The starting design is a 63-residue minibinder that rests a loop and its second helix against the target, a bacterial ferrous iron transporter FeoA-like domain-containing protein.

Target sequence: MFGFFRKTKTKQCDRNSLFGAEINKAYTIKSIDDGDKEMVHFLNTLGCYAGESITVVSVLSDTFVISIKDARYSIDSDLAKTVLLN

Starting design: QGYQFIPIVPPYHYIPIEVKKDMTEEEIQEIIREARKENPKAGLSDEMIEKYAKVIKLDLKNQ

Backbone model:
Amino acid sequence: MFGFFRKTKTKQCDRNSLFGAEINKAYTIKSIDDGDKEMVHFLNTLGCYAGESITVVSVLSDTFVISIKDARYSIDSDLAKTVLLN
Amino acid sequence: QGYQFIPIVPPYHYIPIEVKKDMTEEEIQEIIREARKENPKAGLSDEMIEKYAKVIKLDLKNQ
């Protein structure tokens, strides 16, 4: 029981999301952690849903270019953090 | 090359733009500003437009 020097991780550092993804590596989407059901539905219509492939192709600061089914989308980092990867 | 922006507020849809490799950042910004006029509720600030133009220019170089 001694030596419990607990380091509290931030939620951002603990999640495996597009935000931390390696550029030009294909990942499989695990889930979308966004509380807005309308946004989740919209992302699903683009092919951004569990089991589908997604790749980050360019990053600059807090903006991302992603590829889904060979279409390119520009999103911000807040949205990238909602897309969880296997 | 076509790019799509996902709006921050409802109604959610992508905002398509077409850019060419030889366009400058300023030219890309102008295209995005014109697209914003057609989609006024998309939540695209001037700061976001500048950032998106930069990452798109980088992406064009990476092709």

From the binder's loop, Y12 and Y14 reach a largely helical patch around target F42. On the binder's second helix, Y52, V55 and D59 lie across the target's strands. All structures and binding changes here are computed predictions, not experimental observations. Each candidate edits the working design, meaning the best binder so far.

Problem: Binder Y14 lies against target F42 and L46, while binder D59 contacts target V65, hydrogen-bonds to S58 and forms a salt bridge with R72. Is binding better after Y14L and D59Y, or not?

Solution: Far better, the model predicts, and both edits enter the working design. The binder repositions, with L14 against target F42 and Y73. Binder Y59 covers target V57, V65 and R72, hydrogen-bonding to the arginine. Binder I6 and P7 also join the interface, the latter through a backbone hydrogen bond with target S74. Broader coverage of the strands probably helps, though neither edit can be credited alone.

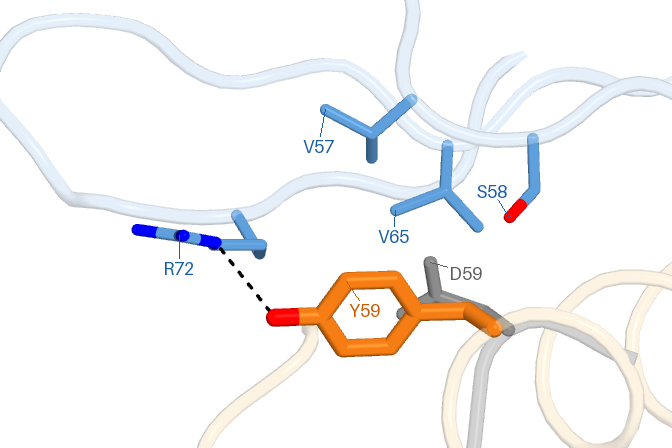
D59Y, with the old side chain gray, the new one orange, and target V57, S58, V65 and R72 blue. Here and below, any dashes link polar atoms that lie close in one sampled model; the discussion ignores those that don't recur across predictions.

Problem: Binder I6, in the loop, touches target R72 and Y73, and binder Y52 covers target T63, S74 and I75. Do I6M and Y52S together weaken or strengthen the association?

Solution: They greatly weaken it in the prediction and are dropped. Binder M6 makes backbone hydrogen bonds with target R72 and S74, but binder P7 loses its contacts and S52 only grazes the target. Losing the ring at 52 may leave a gap.

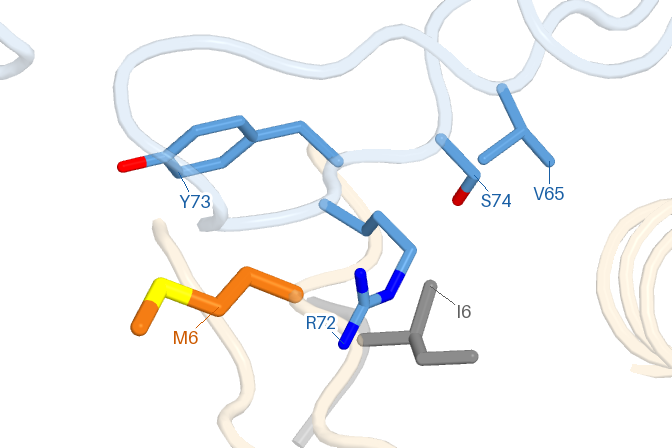
I6M beside target V65, R72, Y73 and S74.

Problem: Binder L58, on the second helix, skims target S58, V59 and L60. Would you rate L58Y as positive, negative or null for affinity?

Solution: Positive, by prediction, so the edit stays. Binder Y58 settles against target L60, while binder L14 gains target L46 and binder Y59 gains target S58. The larger ring probably reaches a surface that leucine only approaches.

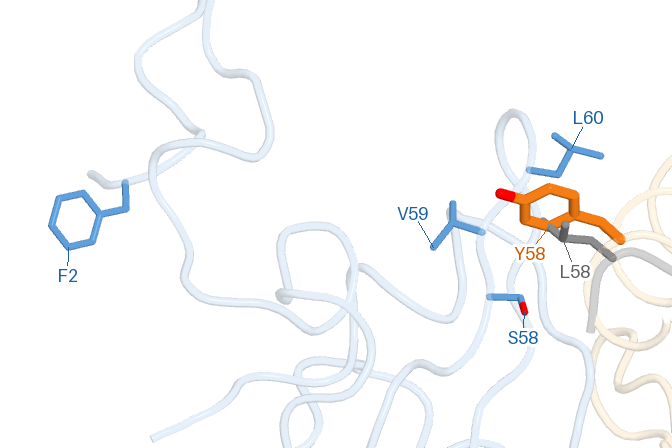
L58Y with target F2, S58, V59 and L60.

Problem: In the binder's loop, Q4 has no lasting contact, whereas V9 nestles among target F42, L46, Y73 and I75 and bonds to the backbone of S74. How does binding shift, if at all, with Q4A and V9I?

Solution: Predicted binding shifts sharply downward, and both are discarded. Binder A4 brushes target R72, while binder I9 and P7 lose their hold. The pocket may be too tight for an extra methyl group, although the edits are not separated.

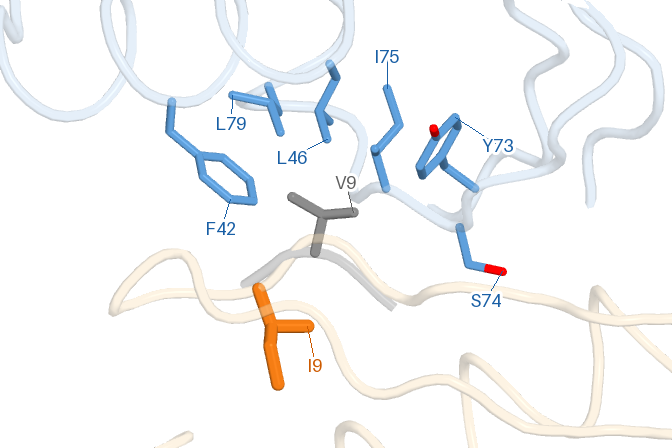
V9I with target F42, L46, Y73, S74, I75 and L79.

Problem: Binder P7 rests on target Y73 and bonds to the backbone of S74. Does the P7D variant bind less or more avidly than the working design?

Solution: About equally avidly, as modelled, so proline stays. Binder D7 keeps both contacts and adds a backbone bond with target R72, but some packing disappears elsewhere. This position may work mainly through its backbone.

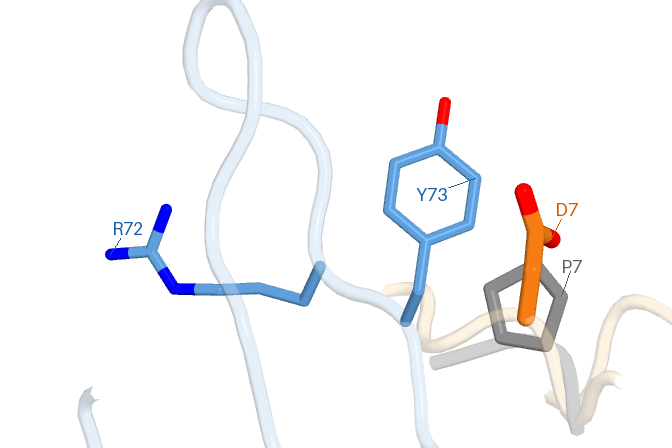
P7D beside target R72 and Y73.

Problem: Q4F replaces the binder's unengaged glutamine, and P7T replaces that same proline beside target Y73 and S74. Is binding better, or not?

Solution: It is predicted to be worse, and neither is kept. Binder F4 gains a backbone hydrogen bond to target R72, but binder T7 touches target S74 without the backbone bond, and binder V9 loses target F42 and L46. The loop seems less well seated, through either edit or both.

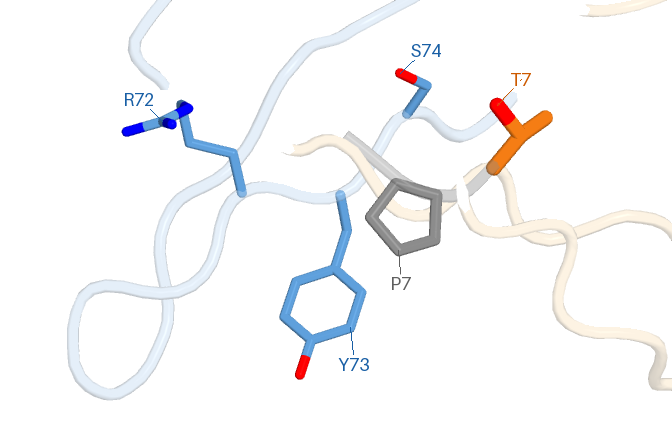
P7T with target R72, Y73 and S74.

Problem: Binder T24 sits in a loop with no regular target contact. Does T24S weaken or strengthen the association?

Solution: Neither, according to the model, and threonine remains. Serine also stays clear of the target, so the missing methyl group presumably matters little.

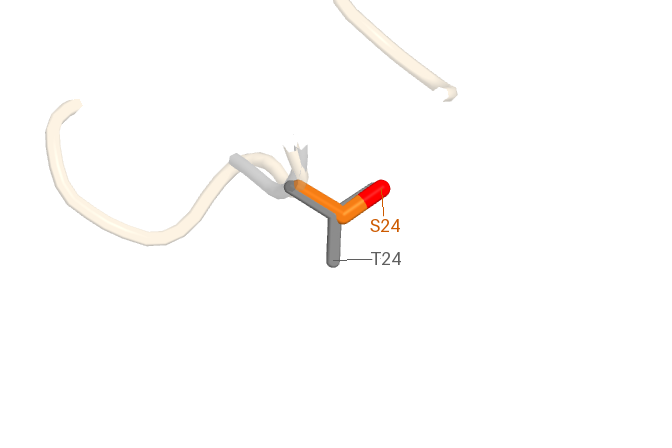
T24S, with no target residue near enough to draw.

Problem: Binder Y52 spans target T63, S74 and I75 from the second helix. Is Y52H positive, negative or null for affinity?

Solution: The computed effect is positive, and the edit joins the working design. Binder H52 keeps all those neighbours and adds a hydrogen bond to target S74. Histidine plausibly offers enough ring to pack, unlike serine, along with a well-placed polar nitrogen.

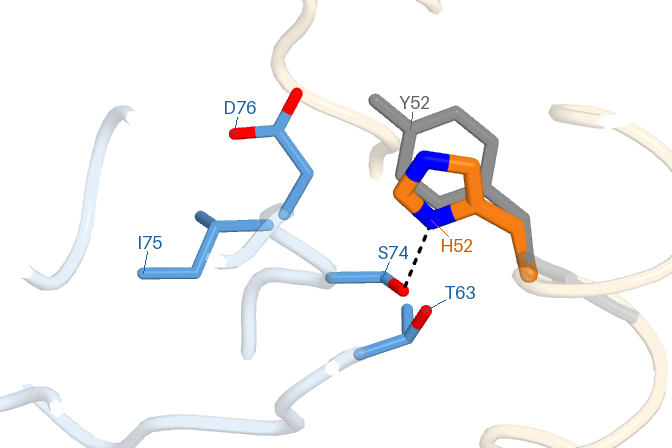
Y52H beside target T63, S74, I75 and D76.

Problem: In the binder's loop, G2 is free of the target, while Y12 hydrogen-bonds to target D36 and leans on D36, E38 and M39. How does binding shift, if at all, with G2P and Y12G?

Solution: It shifts downward in the prediction, so both are left behind. Binder P2 finds no stable partner, G12 merely brushes target F42, and binder P7 loses its backbone bond. Removing the tyrosine looks like the greater cost.

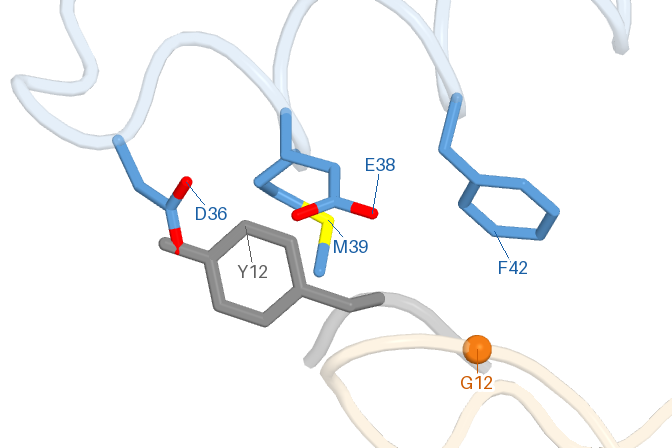
Y12G with target D36, E38, M39 and F42.

Problem: Now Y12G comes alone, replacing the tyrosine beside target D36, E38 and M39. Does this candidate bind less or more avidly than the working design?

Solution: Less avidly, the model predicts, and tyrosine stays. Binder G12 scarcely reaches target M39, and binder P7 again lets go. This edit therefore suffices for a loss, probably because glycine both removes contacts and loosens the loop.

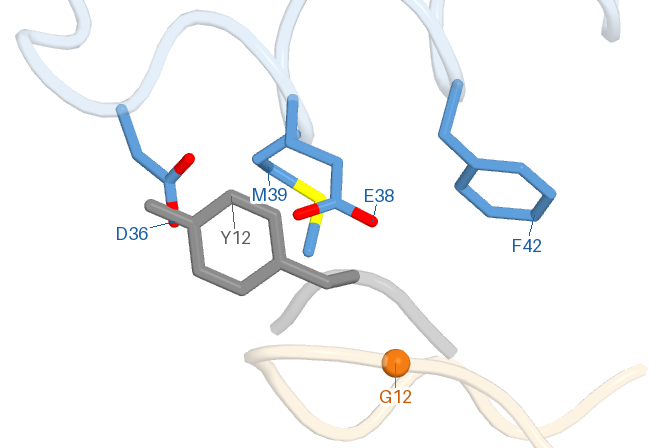
Y12G alone, beside target D36, E38, M39 and F42.

Problem: Binder E26, on the first helix, has no sustained target contact. Is binding better after E26Q, or not?

Solution: Predicted binding is essentially unchanged, and the edit is not adopted. Glutamine is equally unengaged, suggesting that this charge matters little to the interface.

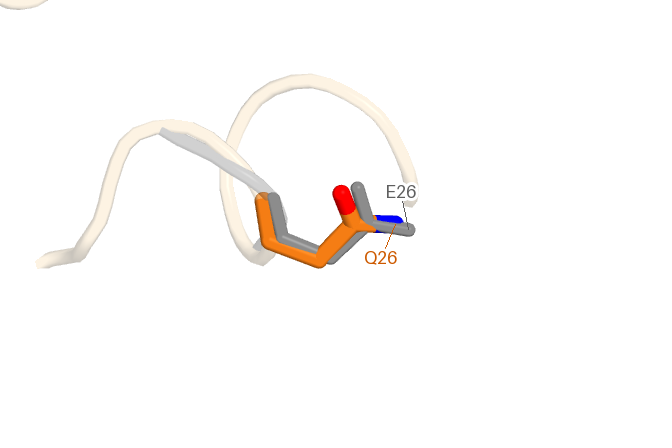
E26Q, with no target residue within drawing distance.

Problem: Binder K51, on the second helix, only grazes target S61 and T63 in the working design. Does K51M weaken or strengthen the association?

Solution: It weakens the modelled association greatly, so lysine remains. Binder M51 makes faint contact with target L60 through T63. Meanwhile the loop rearranges: binder F5 moves onto target V65 and R72, and binder P7 loses its hold. Positive charge near target D62, a salt-bridge partner in the starting design, may matter, but the local contacts do not explain so large a loss.

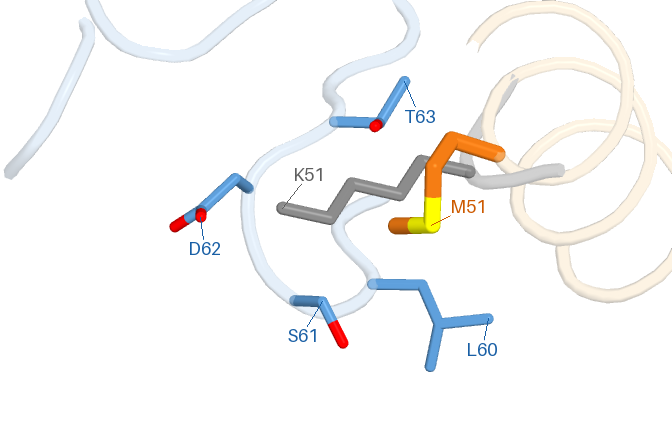
K51M with target L60, S61, D62 and T63.

Problem: In the working design, binder F5 just brushes target R72 from the loop. Would you rate F5Q as positive, negative or null for affinity?

Solution: Most likely null, by the prediction, and phenylalanine stays. Binder Q5 touches target R72 just as lightly, so the aromatic ring appears dispensable.

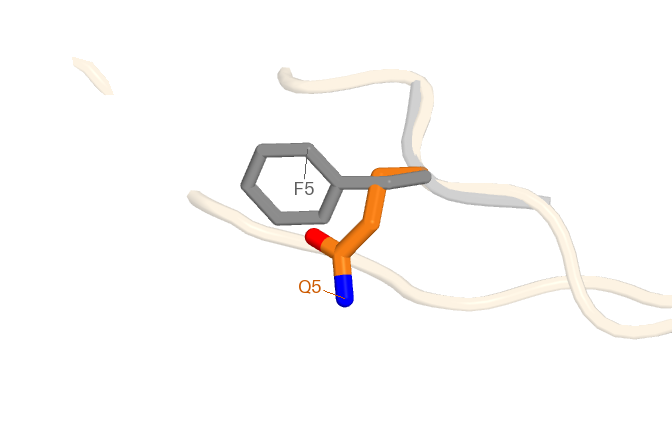
F5Q, with no target residue close enough to show.

Problem: Binder L14 now only skims target F42, L46 and Y73, as binder K51 does target S61 and T63. How does binding shift, if at all, with L14F and K51E?

Solution: Computed binding shifts far downward, and both are rejected. Binder F14 has no lasting contact, E51 still skims the same neighbours, and P7 disengages. Glutamate may be repelled by target D62, consistent with a preference for lysine here, but L14F could share the blame.

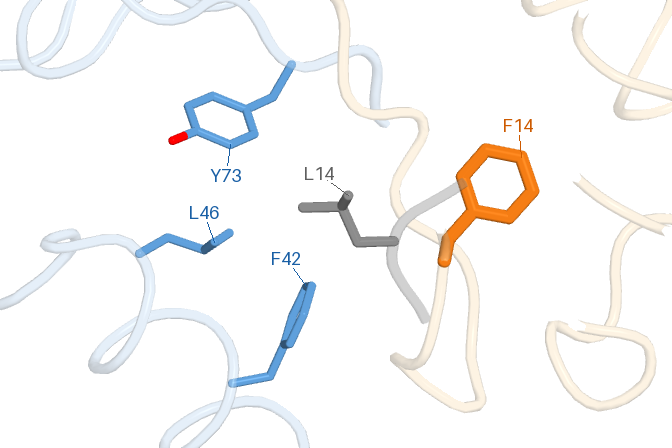
L14F beside target F42, L46 and Y73.

Problem: Binder K54, on the second helix, lightly touches target L60. Does the K54M variant bind less or more avidly than the working design?

Solution: Less avidly, as predicted by the model, so it is set aside. Binder M54 grazes target L60 and S61, and the loop rearranges as it does with K51M. These slight local contacts offer no clear explanation.

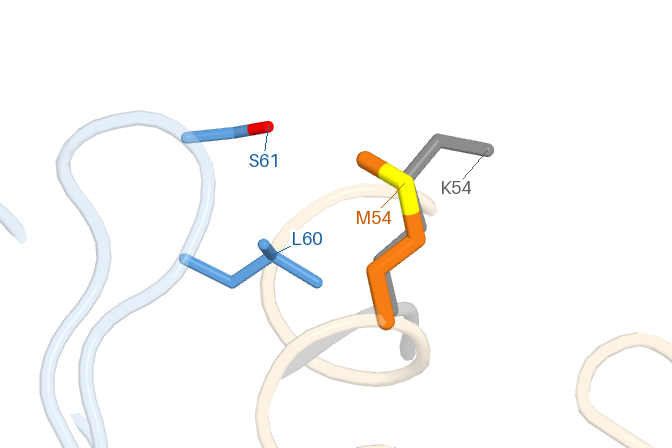
K54M with target L60 and S61.

Problem: Binder V9 sits among target F42, L46, Y73 and I75, bonded to the S74 backbone, and binder Y12 engages target D36, E38 and M39. Is binding better after V9L and Y12W, or not?

Solution: It is predicted to be far worse, and neither is retained. Binder W12 keeps the hydrogen bond to target D36 and lies against M39, F42 and L79. Binder L9 holds only target F42 and I75, losing the backbone bond. Binder K51 regains its salt bridge with target D62, without rescuing the result. As with V9I, crowding at position 9 is plausible, though neither edit is tested alone.

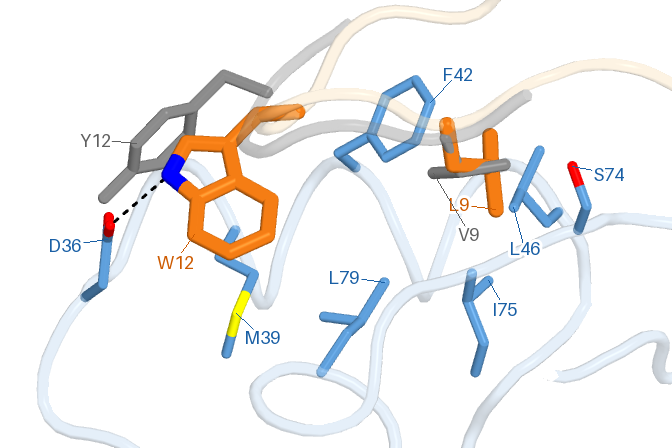
V9L and Y12W with target D36, M39, F42, L46, S74, I75 and L79.

The best design overall carries Y14L, Y52H, L58Y and D59Y. It is predicted to bind far better than the start, with a confidently modelled interface.

Final design: QGYQFIPIVPPYHLIPIEVKKDMTEEEIQEIIREARKENPKAGLSDEMIEKHAKVIKYYLKNQ

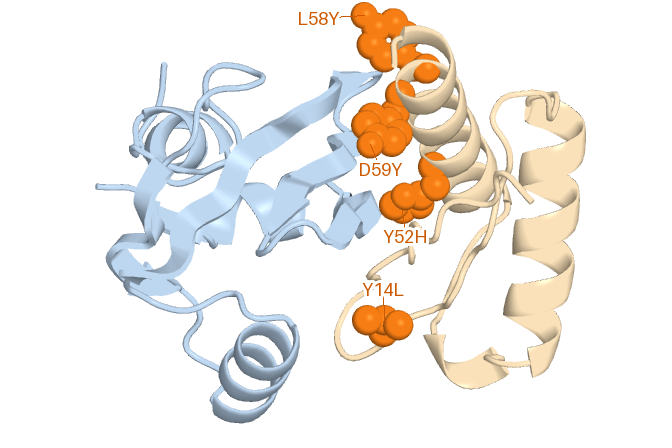
The whole final complex, with the target pale blue, the binder pale orange, and side chains that differ from the start as orange spheres.

Against this target, the predictions favor a binder loop whose positions 7 and 9 pair with the backbone of target S74, with binder I6 resting on target R72 and Y73. They favor a compact valine at binder position 9, in the hydrophobic pocket, and a tyrosine at 12 reaching target D36. On the binder's second helix, they favor a small hydrophobic V55 surrounded by rings: histidine at 52 bonding to target S74, tyrosine at 58 on target L60, and tyrosine at 59, introduced together with leucine at 14, bonding to target R72.

The predictions argue against glycine at binder position 12 and against replacing the lysines at 51 and 54, however light their contacts look. On the weaker evidence of paired edits, they also discourage enlarging position 9 or shrinking 52 to serine.